A minibinder for a bacterial PIN domain-containing protein

The binder covers a mostly helical surface of its target, a bacterial PIN domain-containing protein. Phenylalanines, tyrosines and leucines offer nonpolar contacts there, while lysines and acidic residues offer partners for salt bridges and hydrogen bonds.

Target sequence: MGLDLKPGDIIFLDTAPFIYFFKKHPEYFPALELFFNNLYETGAQAITSIITYIELTTHPARSGKHQLVRKYRDYLSHSENISLFPLNMDIADYVVDIRAKYHFKTPDAIQIGTAISCGADCIITNDKSWRRCEAIGVVLVEDL

Starting binder, 64 residues: HKVKRGGAVYQMMLFFADEVKEFMKEQGIEMTKEVEDMSDEELEQMEKAQAAFFREADDEDAYQ

Modelled complex:
Amino acid sequence: MGLDLKPGDIIFLDTAPFIYFFKKHPEYFPALELFFNNLYETGAQAITSIITYIELTTHPARSGKHQLVRKYRDYLSHSENISLFPLNMDIADYVVDIRAKYHFKTPDAIQIGTAISCGADCIITNDKSWRRCEAIGVVLVEDL
Amino acid sequence: HKVKRGGAVYQMMLFFADEVKEFMKEQGIEMTKEVEDMSDEELEQMEKAQAAFFREADDEDAYQ
């Protein structure tokens, strides 16, 4: 059934939800399809950070598939209910606080700091260690 | 089994249509119909093609 989404809800997505959705992960795809359908039906918003772009596109770029890299960028930036937030100094200040308090590595702290700075109601991730962050609700993909 | 028109998979098809069609052409399969004009059966084939496309993009075995 997924999360109970409402108009105006903002959900931060880590990289894994996108990967599992694009590749039709045998275990997690059905719940993620429902989640994304609920976004479109309710008008809720998914947000993500520059880290998701980097992580989705590194392998295609290494393989020389530069048109696919551009398409991932366009998908994250221009899909109706999905927004990509680049890093800026306001977000970076949250990232510093998250690293200092919870000792996350920088990429994870950028994901979490972007989610908090941009007003996400919760984060969806596959990484159980993010639950130690008390500043925002963390939902695991396996629990969707 | 059915791809929901207006659903998230369908929206992804609209967005990546050109890339998936080029991938299928490389496999010897010509897909000239616009996603909007596809039958339910054609959309199911497109969904399989799309999943294969994304998995191929990340296949590390391709470097052997």

All structures and effects described here come from computation rather than experiment.

The binder's first helix sets A8, V9 and M12 against target F21, and F15, F16 and E19 against target K71. Its second helix runs past target F22, K23 and K24 and also reaches L68 and Y72. Each trial makes one or two replacements in the parent, the best design so far.

In trial 1, carrying F16E/E19N, the binder is predicted to attach far less firmly. In the parent, F16 rests against target L68, K71 and Y75, and binder E19 forms a salt bridge with that same lysine. The variant cannot be placed reliably. A charge in place of a packed ring is a plausible cost, as is the loss of the salt bridge, but the two cannot be separated. The parent stays.

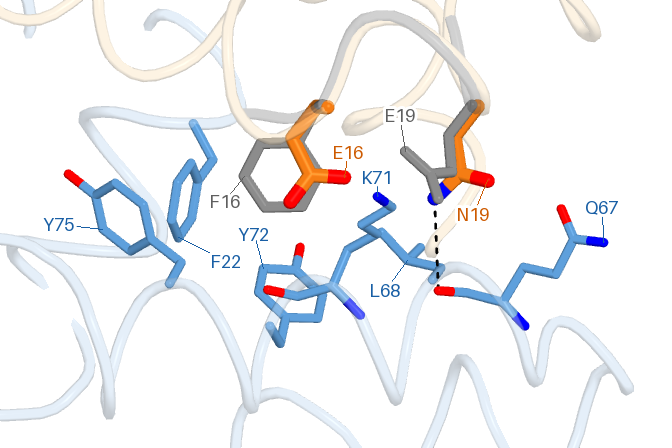
F16E/E19N near target L68, K71 and Y75, with old side chains gray, new ones orange and target residues blue. Dashes in these pictures mark polar contacts in a single prediction; some don't hold up in repeat predictions, and the text doesn't count them.

With F54N/R55E installed in trial 2, the design is expected to be a far inferior binder. The parent's F54 lies against target F22 and Y72, while its R55 hydrogen-bonds to the backbone of target K23 and K24. The new arrangement is uncertain, but asparagine lacks the ring's nonpolar surface and glutamate cannot donate arginine's hydrogen bonds. Either loss could matter, and neither replacement is kept.

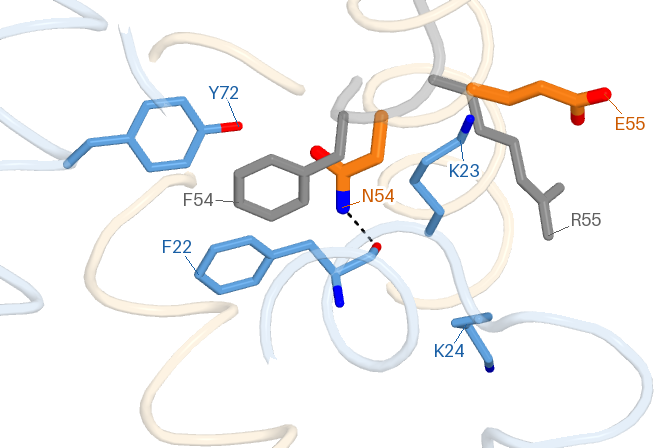
F54N/R55E beside target F22, K23, K24 and Y72.

Swapped into the parent in trial 3, F15Q/E56D greatly impairs predicted binding. Binder F15 contacts target K71, D74 and Y75, whereas binder E56 only grazes target K65. This makes the lost ring the more obvious suspect, although the paired change and the lack of a dependable model leave the cause open. The parent is retained.

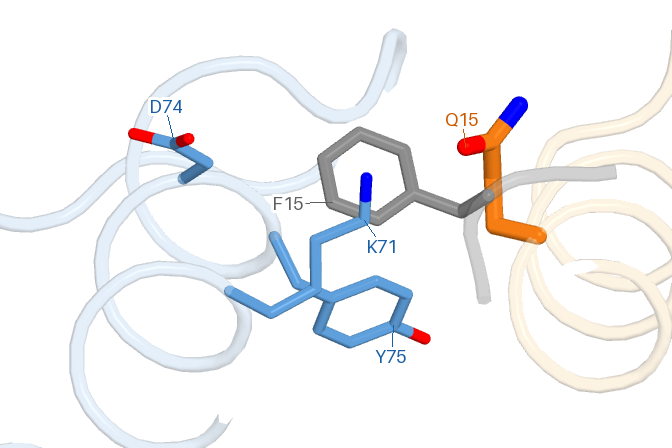
F15Q, with the variant laid onto the parent's pose, beside target K71, D74 and Y75.

Trial 4, F54I/E60Y, gives a design computed to bind much more loosely. Binder E60 lies in a loop with no lasting target contact, and neither new side chain can be located with confidence. Isoleucine keeps position 54 hydrophobic, but its branched shape may be a poor substitute for a flat ring against target F22 and Y72. The pair is set aside.

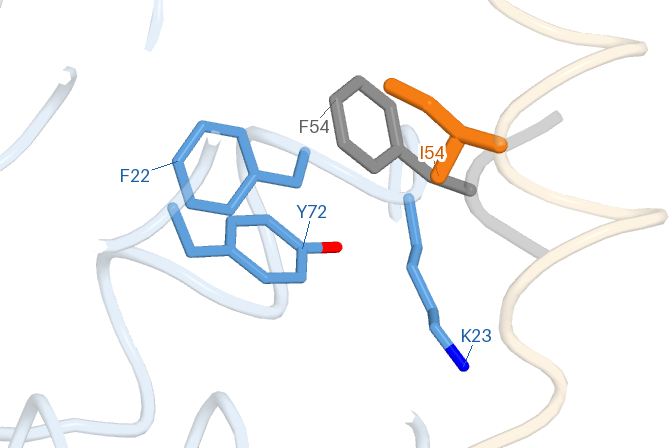
F54I beside target F22, K23 and Y72.

With E19D/F54V, in trial 5, the modelled binder grips the target far worse, and the parent again stays. Binder D19 preserves the salt bridge to target K71 and adds a hydrogen bond to Q67. Binder V54 still touches target F22 but no longer reaches Y72. Three variants lacking F54 have now fared badly, which suggests that the ring matters, although each carries a second replacement.

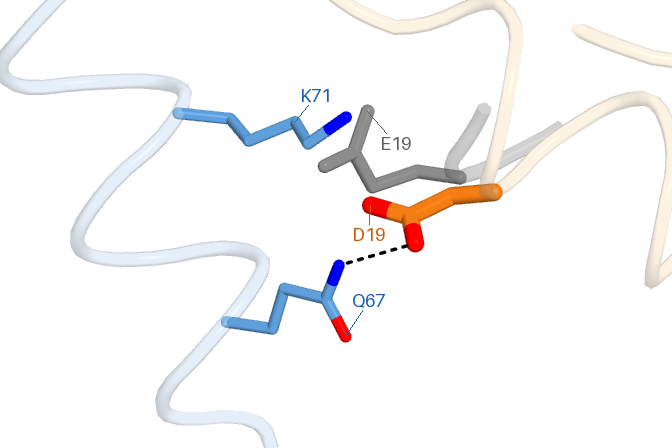
E19D beside target Q67 and K71.

Trial 6 makes the replacement D58Q, and the predicted outcome is an improvement. In the binder's second helix, D58 forms a salt bridge with target K23. Glutamine gives up that charge pairing but lies against target I19 and K23, and hydrogen-bonds to Y72 and the backbone of L56. Binder Y63 also gains contact with target I19. The longer, neutral side chain probably suits this site because it can donate hydrogen bonds as well as accept them. This variant becomes the parent.

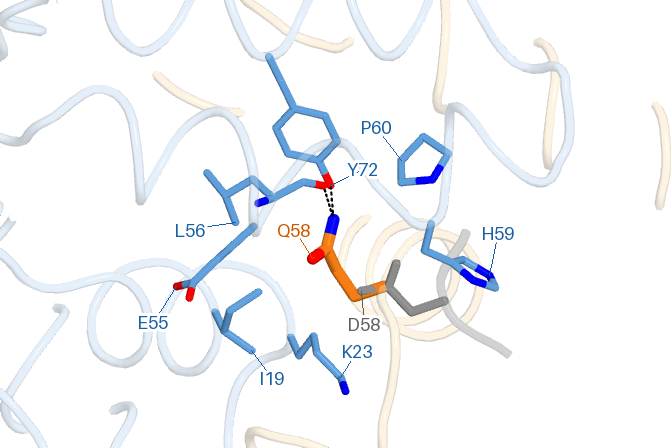
D58Q among target I19, K23, L56 and Y72.

Carrying A51I in trial 7, the binder is expected to attach with about equal firmness. Both side chains touch target K24 from the second helix, so the added bulk finds no new partner. Nearby, binder F54 loses contact with target K23, and binder R55 loses its hydrogen bond to the backbone of target K24. Alanine is retained.

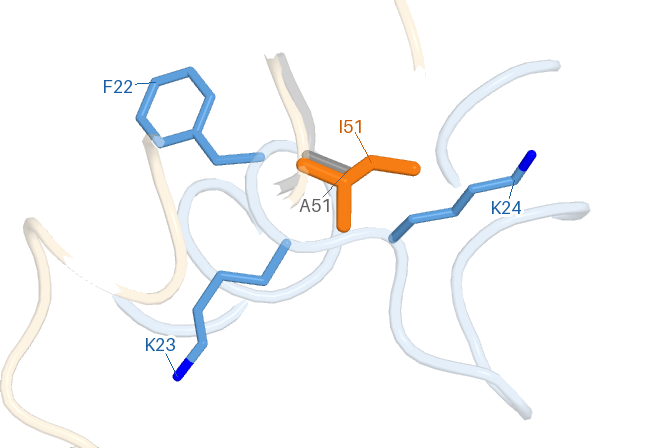
A51I beside target F22, K23 and K24.

With Q11R/M12L installed in trial 8, the design is predicted to be a superior binder. On the first helix, R11 keeps glutamine's contact with target Y40 and adds a salt bridge to target E80. Binder L12 keeps methionine's contacts with target F21 and F22 and also meets Y75. Either the charge pair or the fuller nonpolar packing could explain the gain, which comes despite the loss of binder R55's bond to the target K24 backbone. Both replacements pass into the parent.

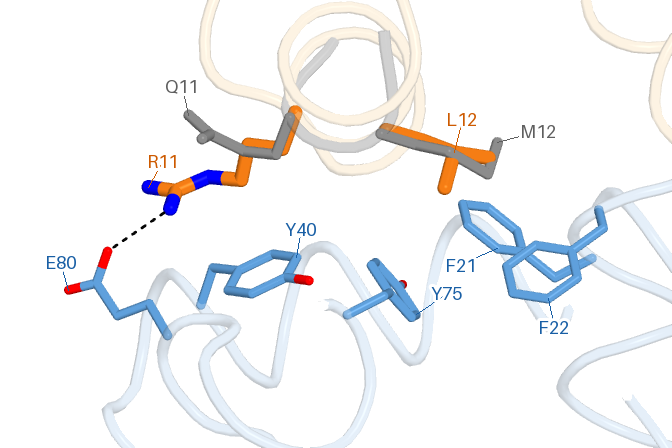
Q11R/M12L among target F21, F22, Y40, Y75 and E80.

Introduced in trial 9, E19K leaves computed binding essentially unaltered. Reversing the charge removes the salt bridge to target K71, but the new lysine hydrogen-bonds to target Q67. The bridge thus appears dispensable, at least when another polar contact takes its place. The parent keeps E19.

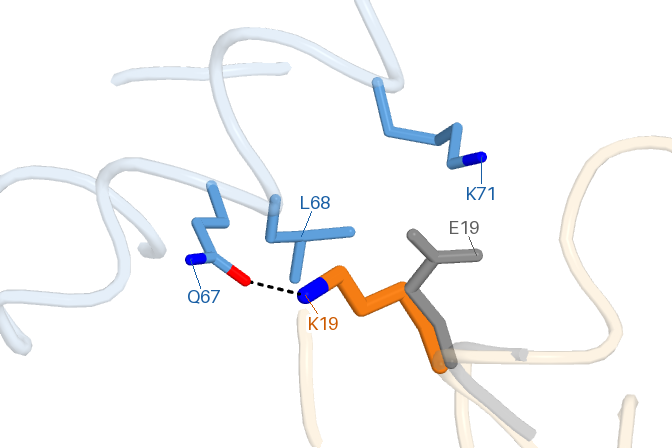
E19K beside target Q67, L68 and K71.

Trial 10, F15V/Q58N, is predicted to bind much like the parent and is not carried forward. Binder V15 retains a backbone hydrogen bond to target K71 and contact with Y75, but loses the ring's packing against K71 and D74. Binder N58 no longer reaches target L56, yet still hydrogen-bonds to Y72. A shorter amide may therefore preserve what matters most at position 58.

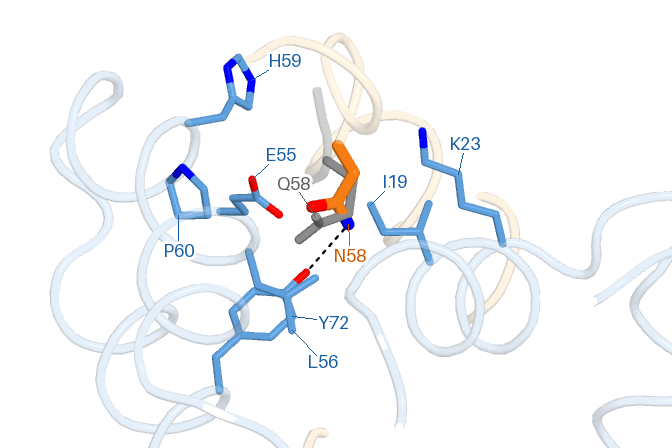
Q58N among target K23, L56 and Y72.

With F15V alone, in trial 11, the modelled binder grips the target about the same. Valine again touches target Y75 and keeps the backbone bond to K71. A smaller hydrophobic residue evidently suffices in this parent, so any harm from glutamine in trial 3 may reflect polarity more than the missing ring. The parent keeps F15.

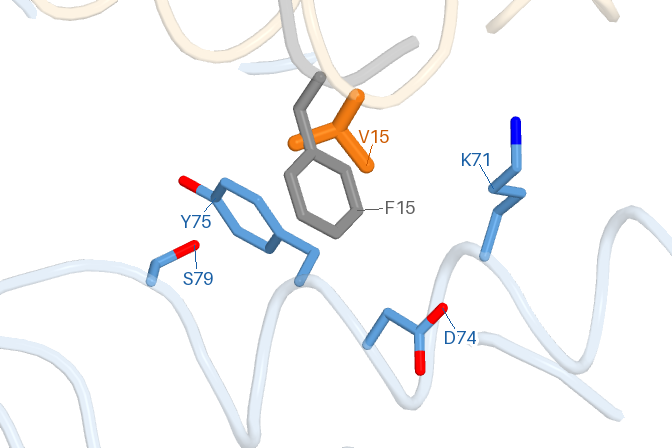
F15V beside target K71, D74 and Y75.

Trial 12 introduces K4E/Q58L, and the computed outcome is a decline. The binder's loop residue K4 forms a salt bridge with target E41, whereas glutamate there finds no stable partner. Binder L58 nestles against target F22, K23, L56 and Y72, but its side chain cannot make glutamine's hydrogen bonds. Both replacements remove polar interactions, so either could be responsible, and neither is adopted.

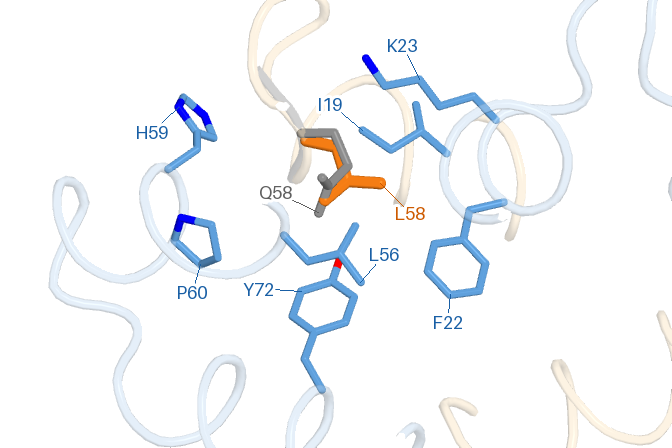
Q58L among target F22, K23, L56 and Y72.

Carrying D59N in trial 13, the binder is predicted to attach about as firmly as before. This position lies in the loop after the second helix, where aspartate and asparagine alike only brush target H59. Removing the charge seems to matter little, and the parent is unchanged.

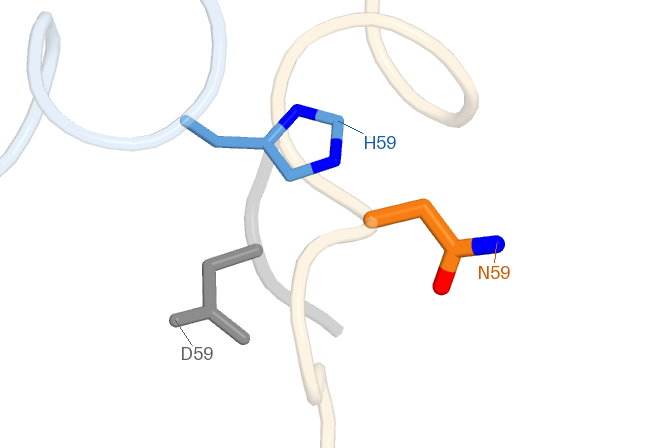
D59N beside target H59.

With D59G installed in trial 14, the design is expected to be a better binder. Glycine itself scarcely meets target K23 and H59, but the contacts around it shift. Binder A57, A62 and Q64 gain backbone hydrogen bonds to target H59, K23 and H25, respectively. Meanwhile binder E56 loses its bond to target H59, and binder A51 and Q58 lose their packing against target K24 and K23. Since neutral asparagine did not help, the likelier explanation is that glycine's flexibility lets the neighboring backbone settle against the target. This variant becomes the parent.

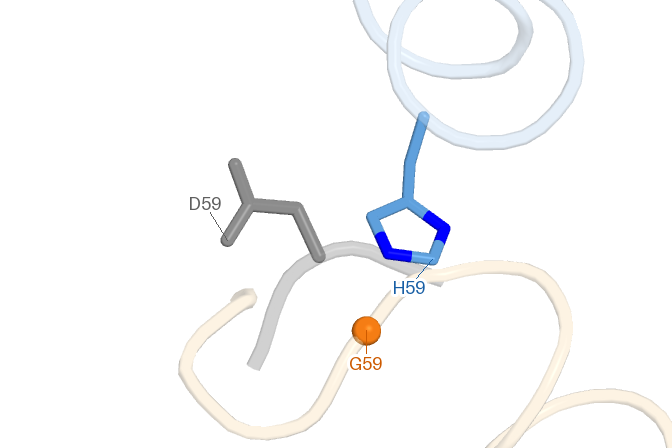
D59G beside target H59.

Swapped into the parent in trial 15, L12M/Q58T impairs predicted binding and is set aside. Restoring methionine removes the contact that binder L12 makes with target Y75. Binder T58 touches target I19 and K23 but lacks glutamine's hydrogen bonds to Y72 and the L56 backbone. Both losses may contribute.

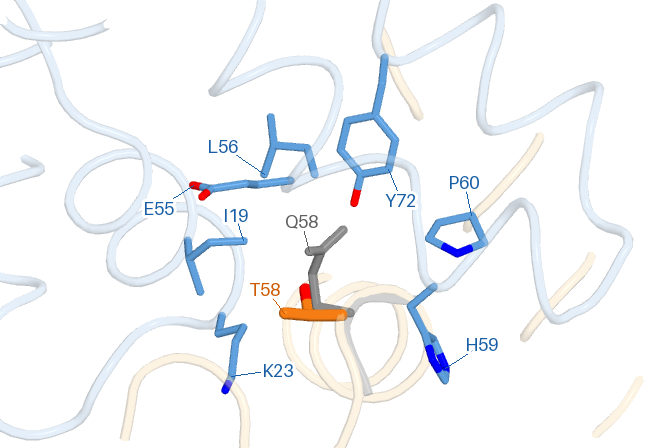
Q58T among target I19, K23, L56 and Y72.

Trial 16, Q58L alone, is computed to bind more loosely. Leucine contacts target I19, F22, K23, L56 and Y72, a broader surface than glutamine covers, but forfeits the hydrogen bonds to L56 and Y72. With no accompanying replacement to blame, the result suggests that extra nonpolar contact does not make up for those bonds. The parent keeps Q58.

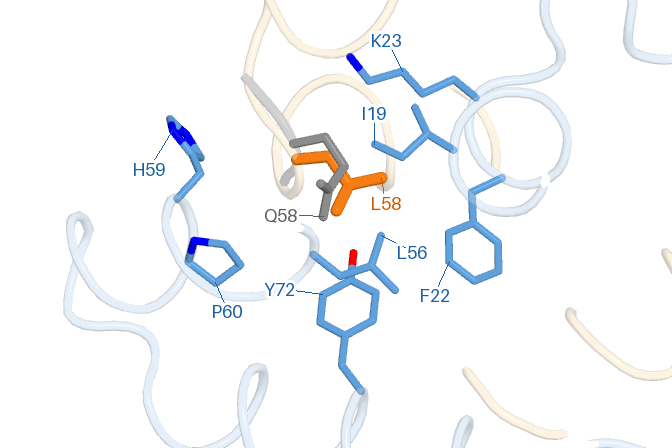
Q58L among target I19, F22, K23, L56 and Y72.

With G7S/E56N, in trial 17, the binder's predicted grip is about the same. Before and after replacement, binder position 7 only skims target N37, and position 56 only skims target H59. The salt bridge from binder K4 to target E41 disappears without evident cost, hinting that it contributes little. The parent stays.

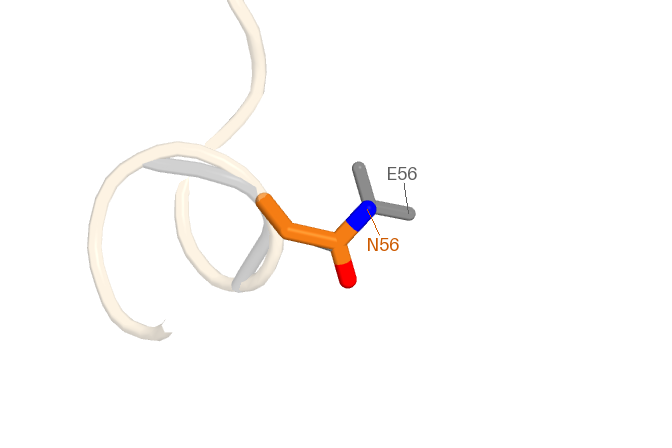
E56N, with no target residue close enough to be drawn.

The best design overall is that of trial 14, which carries Q11R/M12L/D58Q/D59G. It is predicted to bind far better than the starting design, and its interface is modelled with confidence.

Final binder: HKVKRGGAVYRLMLFFADEVKEFMKEQGIEMTKEVEDMSDEELEQMEKAQAAFFREAQGEDAYQ

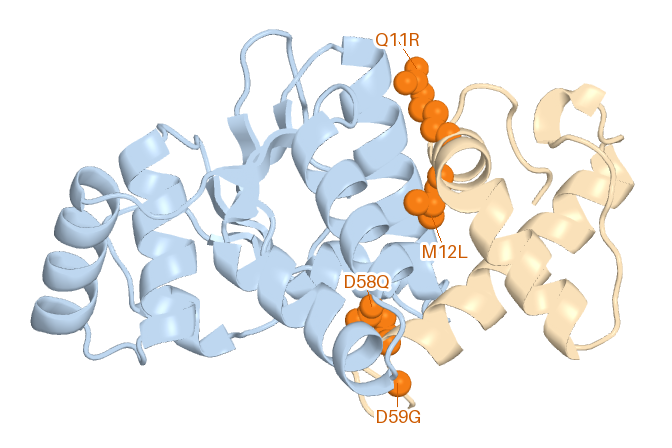
The final complex, with the target pale blue, the binder pale orange and the side chains that differ from the start as orange spheres.

For this target, the predictions favor a hydrophobic binder face over the aromatic residues F21, F22, Y72 and Y75. Binder A8, V9, L12, F15, F16 and F54 supply it. Rings are best retained at positions 16 and 54, though the evidence comes from paired replacements, while position 15 accepts valine. Leucine at 12 is favored together with arginine at 11, which reaches target E80.

At the end of the binder's second helix, the predictions favor a neutral amide at 58 that can hydrogen-bond to target Y72, followed by glycine at 59. Binder R55, bonded to the backbone of target K23, is prudent to keep, whereas positions 19 and 51 tolerate lysine and isoleucine, respectively, without benefit. The choices to avoid are polar or charged residues in the hydrophobic face, smaller side chains at 54, and aspartate, leucine or possibly threonine at 58.